# Redesigning a minibinder for an RNA methyltransferase

The target is ribosomal RNA small subunit methyltransferase E from Eubacteriales. The site is mostly helical, with a stretch rich in lysine and arginine, a patch of small and hydrophobic side chains bordered by glutamates, and a polar patch containing two histidines.

Target sequence: MQQVFVNEQPVDGKFNITGQDAHHLTKVVRLRPGERIRVSVADGTNYICEVSDYVDKDLVATIVEGVPSTELPNKIYLFQALPKGDRMETIIEKCVELGAYEIIPVEMKNCIVKLDDKKKKSKVERYQAIAKSAAEQSKRSIIPNIHSVMTFKEAFEYAKEFDVLLLPFESKNGMKDTYDCLSELKAGQSIGVFIGPEGGFAPNEIEMVEDSVKLISLGHRILRTDTAAICSLSMLMLKCEEF

The starting minibinder has 94 residues and meets this site through its second, third and fourth helices.

Starting sequence: GNMSEEAKEKLADKIREIAKTILEKFAKGEDPVDGDTIDEYYEEFPDSEIMGEFLRAAVGIDYKYKRGKEPLTKEEFVEEIKEAAKFALEQVAQ

All structures and changes in binding here come from computation, not experiment. Each round makes replacements in the template, the best design so far, and is compared with it. Residues belong to the binder unless identified as the target's.

## Round 1: Y63→V, E70→D, Q91→E

These replacements are predicted to be neutral, and the template stays. On helix 3, Y63 hydrogen-bonds to target E93 and lies against target I130, S133, A134 and Q137; valine reaches only S133. D70 makes no lasting contact, but E91 gains a salt bridge to target K57, which may offset the missing ring.

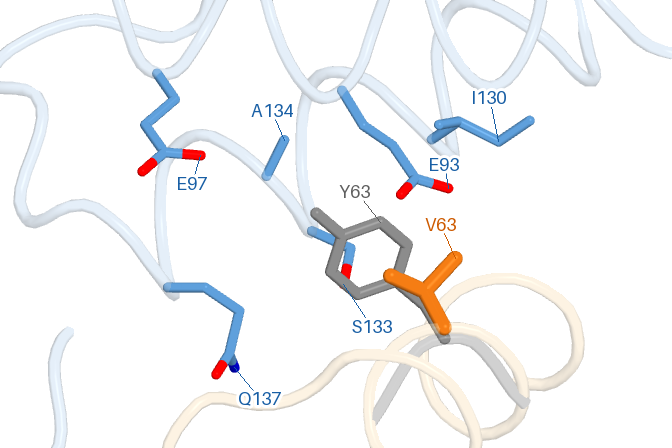
Y63→V beside target E93, E97, I130, S133, A134 and Q137, with the old side chain gray, the new one orange and target residues blue. The close-ups each come from a single predicted structure, whose polar contacts are dashed; the text goes by what most predictions agree on, which may be fewer bonds.

## Round 2: D39→N, Y42→L, E83→Y

Predicted binding is weaker. On helix 2, D39 forms salt bridges with target K123 and R126, which uncharged asparagine cannot keep. Leucine at 42 also loses touch with that arginine, so a loosened hold on the basic stretch is a plausible cause. Y83 trades hydrogen bonds for packing at target H23.

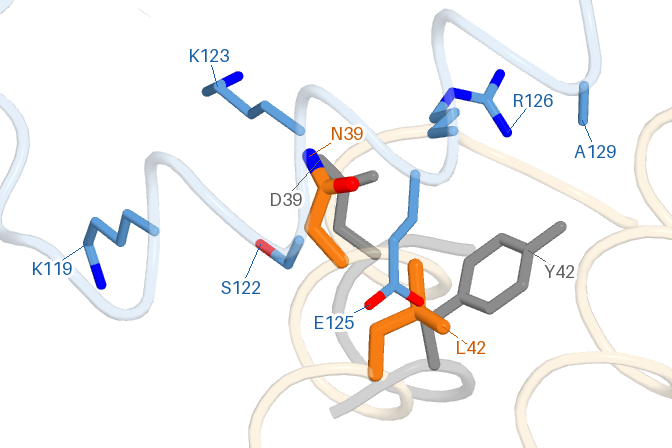
D39→N and Y42→L near target S122, K123, E125 and R126.

## Round 3: Y42→F, E70→T, E83→F

This set is predicted to be beneficial and becomes the template. F42 keeps the tyrosine's contacts with target S122, E125 and R126, suggesting the hydroxyl is dispensable. On helix 4, F83 gives up hydrogen bonds to target H23 and spreads across target G19, Q20 and H23. T70, in a loop, has no consistent partner. No single replacement can be credited.

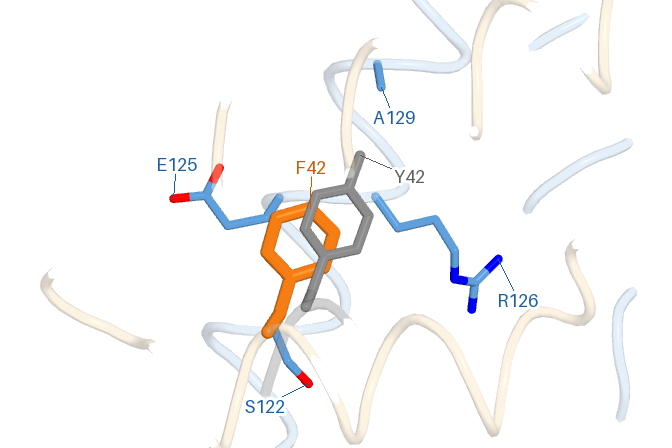
Y42→F among target S122, E125, R126 and A129.

## Round 4: D39→N, R67→I, L72→Y

The combination is predicted to be strongly deleterious. N39 again forfeits both salt bridges, and isoleucine at 67 still touches target E93 but cannot pair with its charge as arginine does. Y72 adds a hydrogen bond to target H24, apparently too little to make up for lost charge pairs on two helices.

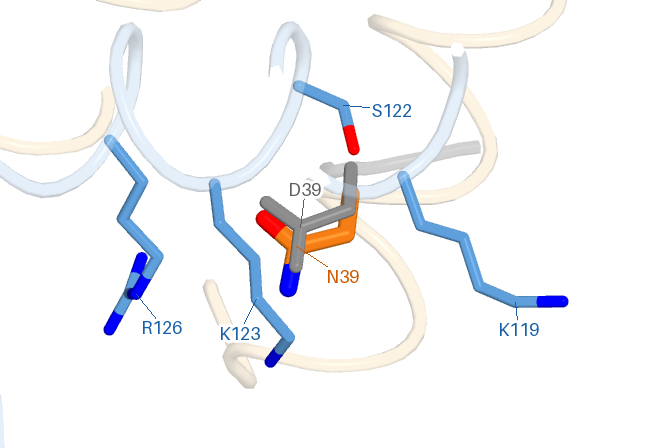
D39→N facing target K119, S122, K123 and R126.

## Round 5: I38→V, R67→K, K69→E

Predicted binding is about the same, so the template is retained. Valine still rests against target R126, and lysine preserves the salt bridge to target E93, suggesting that either positive side chain serves at 67. In the loop, E69 loses a backbone hydrogen bond to target Q137 without evident net cost.

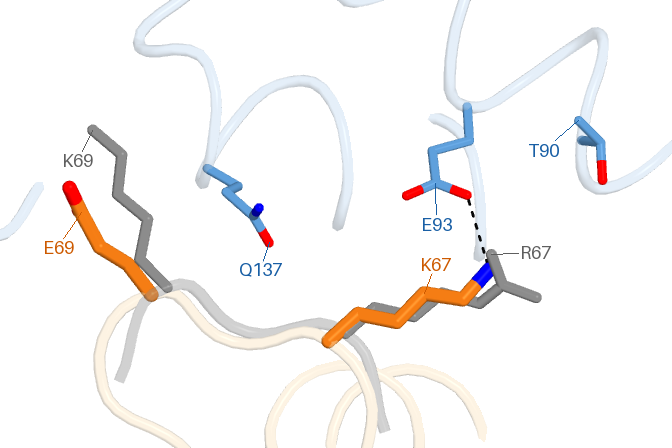
R67→K and K69→E with target T90, E93 and Q137.

## Round 6: E43→D, R56→S, E80→K

Here predicted binding is much weaker. The shorter D43 loses the salt bridge to target K119, and S56 loses the one to target E125. On helix 4, E80 hydrogen-bonds to target Q20 and H24, whereas lysine keeps only the histidine bond. Any of these losses could contribute.

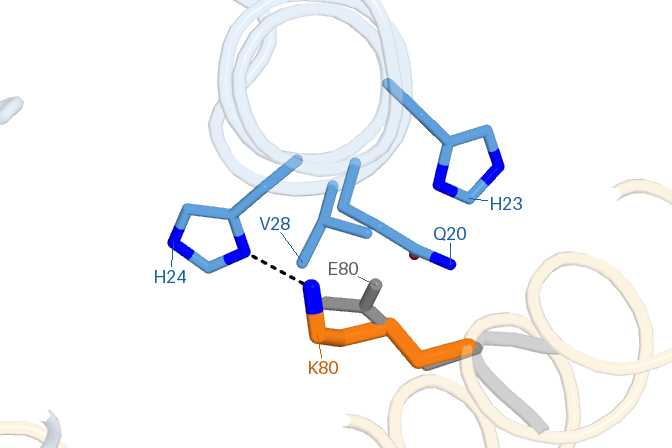
E80→K beside target Q20, H23, H24 and V28.

## Round 7: A57→N, I61→H, E80→D

Together these are predicted to be deleterious. N57 now leans on target Q20 and H61 hydrogen-bonds to it, where both predecessors only graze it. Aspartate at 80, however, loses its own bonds to that glutamine. The charge is unchanged, so glutamate's extra reach may matter.

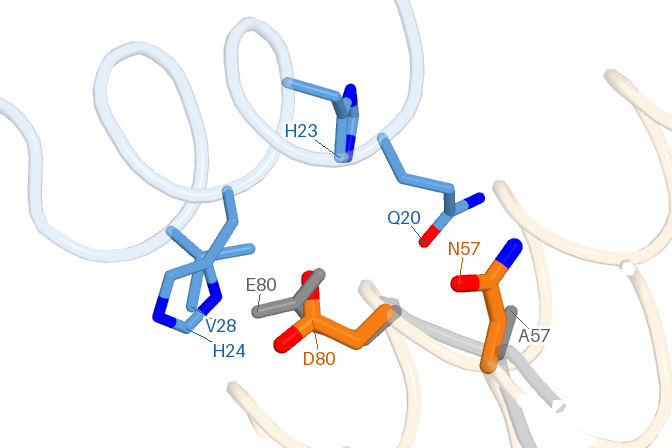
E80→D and A57→N near target Q20, H23, H24 and V28.

## Round 8: D39→N, E80→G, A84→M

Predicted binding weakens sharply. N39 lacks the salt bridges, while glycine at 80 removes the hydrogen bonds to target Q20 and H24 and may also destabilize its helix. M84 reaches both of those target residues better than alanine, but the added packing does not appear to compensate.

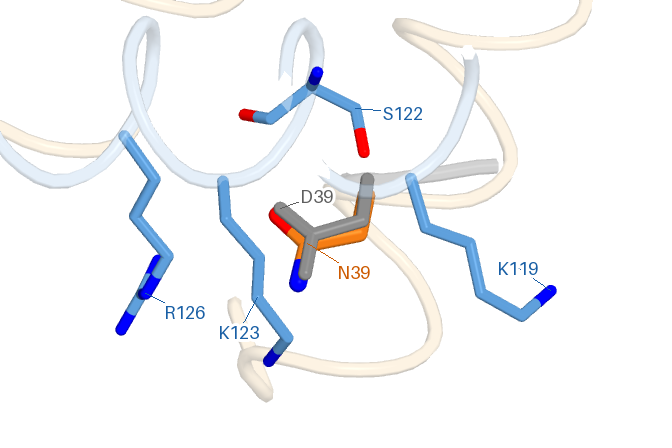
D39→N alongside target K119, S122, K123 and R126.

## Round 9: I61→T, G68→H, K86→Y

The predicted effect is strongly deleterious. In the template, I61 and G68 only brush target Q20 and Q137, respectively, and K86 sits near the like charge of target K57. The variant cannot be placed reliably on the target, so contacts do not explain the result.

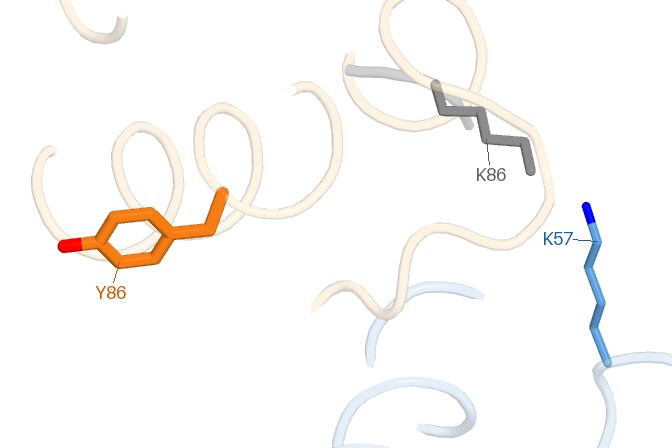
K86→Y near target K57, with the variant laid onto the template's pose.

## Round 10: Y63→F, G68→A, F83→E

This trio is predicted to be neutral and is not carried forward. F63 loses the hydrogen bond to target E93 but keeps the ring's packing. A68, like glycine, hardly reaches target Q137. Glutamate at 83 exchanges the ring's contacts for its original hydrogen bonds to target H23.

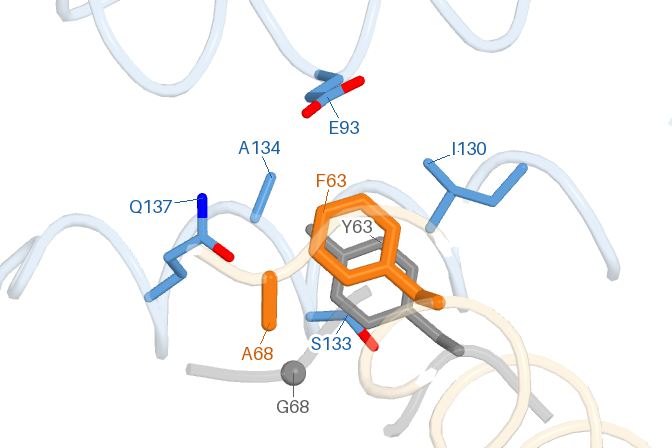
Y63→F and G68→A with target E93, I130, S133, A134 and Q137.

## Round 11: D13→E, F26→L, Y63→F

Predicted binding is stronger, and all three replacements enter the template. F63 again sits against target E93, I130, S133 and A134 without tyrosine's hydrogen bond. Positions 13 and 26, on helix 1, make no persistent target contact before or after. They might influence the binder's fold, but the contacts leave the gain unexplained.

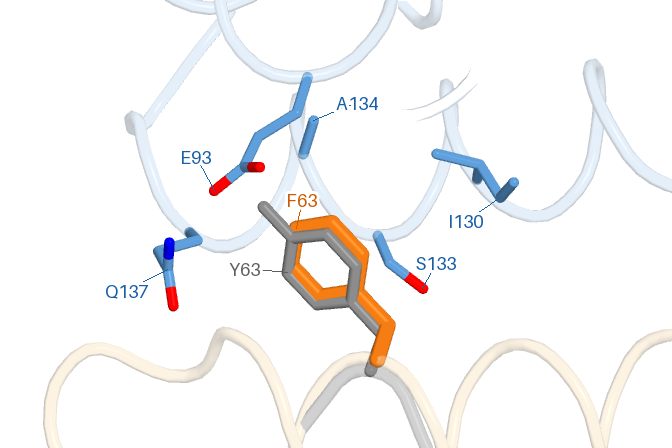
Y63→F among target E93, I130, S133, A134 and Q137.

## Round 12: D39→T, E80→Q, A84→K

This variant is predicted to bind far more weakly. Threonine at 39 hydrogen-bonds to target R126 but forms neither salt bridge. Glutamine at 80, although similar in size to glutamate, loses the bonds to target Q20 and H24, hinting that charge matters as well as length. K84, like alanine, only skims the surface.

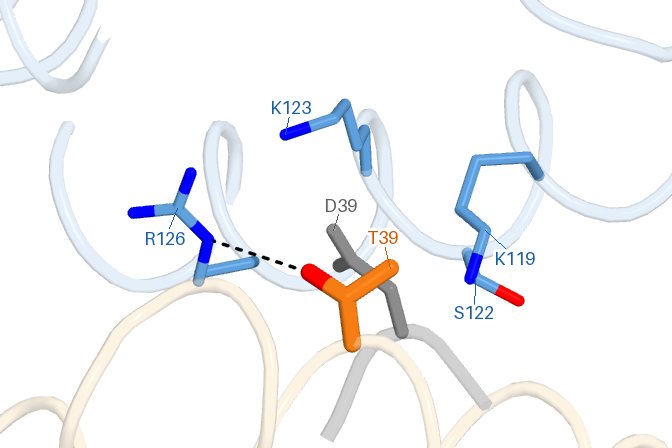
D39→T facing target K119, S122, K123 and R126.

## Round 13: T21→E, F42→V, F83→E

These replacements are predicted to be highly deleterious. Valine at 42 keeps contact with target S122 but falls short of target E125 and R126. Position 21 stays off the interface, and E83 again bonds to target H23. Since F83→E also appears in neutral round 10, losing the ring at 42 is the likelier cause, though it is not isolated.

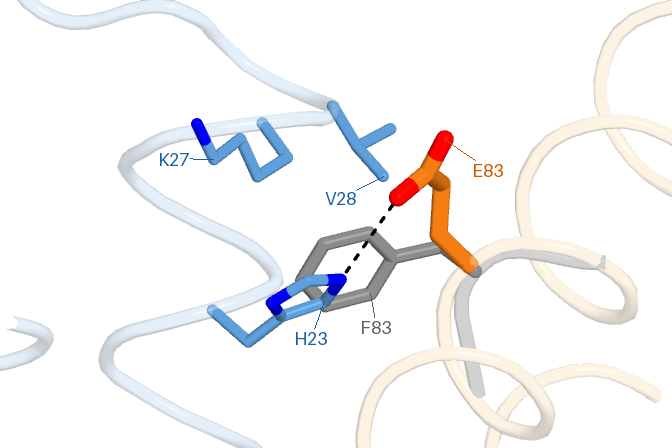
F83→E near target H23, K27 and V28, with the old binder laid onto the new pose.

## Round 14: F63→H, G68→F, E76→Y

The result is weaker predicted binding. H63 hydrogen-bonds to target E93 and S133 but leaves target I130 and A134. F68 adds packing against target Q137, and Y76 a hydrogen bond to target R30. Valine at 63 also sheds hydrophobic contacts in neutral round 1, so the cost may instead come from burying a polar ring, or from R67 losing a salt bridge to target E89.

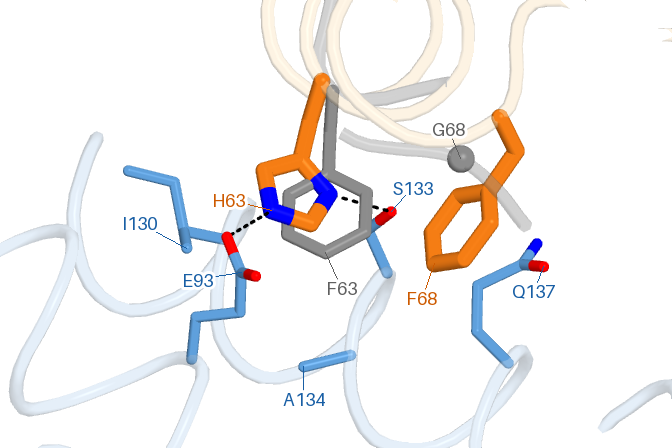
F63→H and G68→F beside target E93, I130, S133, A134 and Q137.

## Round 15: I38→Y, D39→Q, G68→E

The set is predicted to be deleterious. Y38 touches target R126 as isoleucine does, and E68 gains contact with target Q137. Q39 shifts to target K119 and abandons aspartate's salt bridges, while E43 loses its own bridge to that lysine. Poorer charge pairing along helix 2 is a likely explanation.

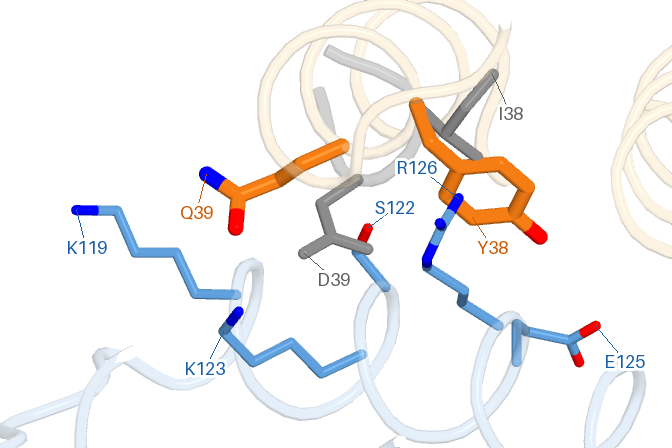
D39→Q and I38→Y with target K119, S122, K123, E125 and R126.

## What this target wants

The best design is the template from round 11, with far stronger predicted binding than the start. It carries D13→E, F26→L, Y42→F, Y63→F, E70→T and E83→F.

Final sequence: GNMSEEAKEKLAEKIREIAKTILEKLAKGEDPVDGDTIDEYFEEFPDSEIMGEFLRAAVGIDFKYKRGKTPLTKEEFVEEIKFAAKFALEQVAQ

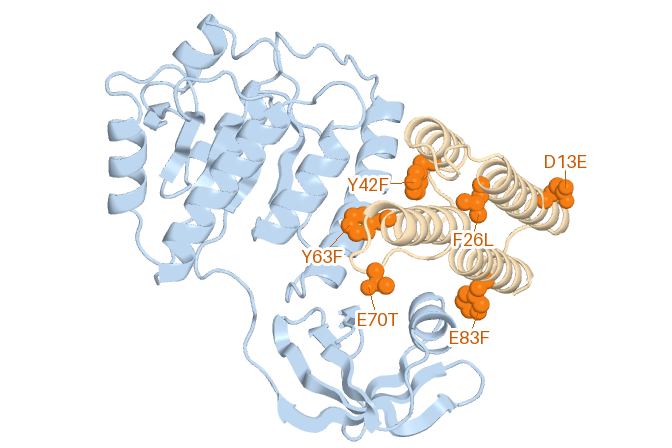
The final complex, with the target pale blue, the binder pale orange and side chains that differ from the start as orange spheres.

Because replacements always come in groups, preferences at single positions are inferences. Along the target's basic stretch, the predictions favor acidic side chains: aspartate at 39 for target K123 and R126, and glutamate at 43 for target K119. Beside them, they favor an aromatic ring at 42.

On helix 3, they favor positive charges at 56 and 67, opposite target E125 and E93, and phenylalanine at 63 against target I130 and A134, although tyrosine and valine appear tolerable there. On helix 4, they favor glutamate at 80 for hydrogen bonds to target Q20 and H24. Phenylalanine suits 83, with less evidence that it is needed.

The predictions argue against neutralizing D39, replacing E80 even conservatively, or putting a smaller aliphatic residue at 42. Every variant that does so has weaker predicted binding, whatever contacts it gains elsewhere.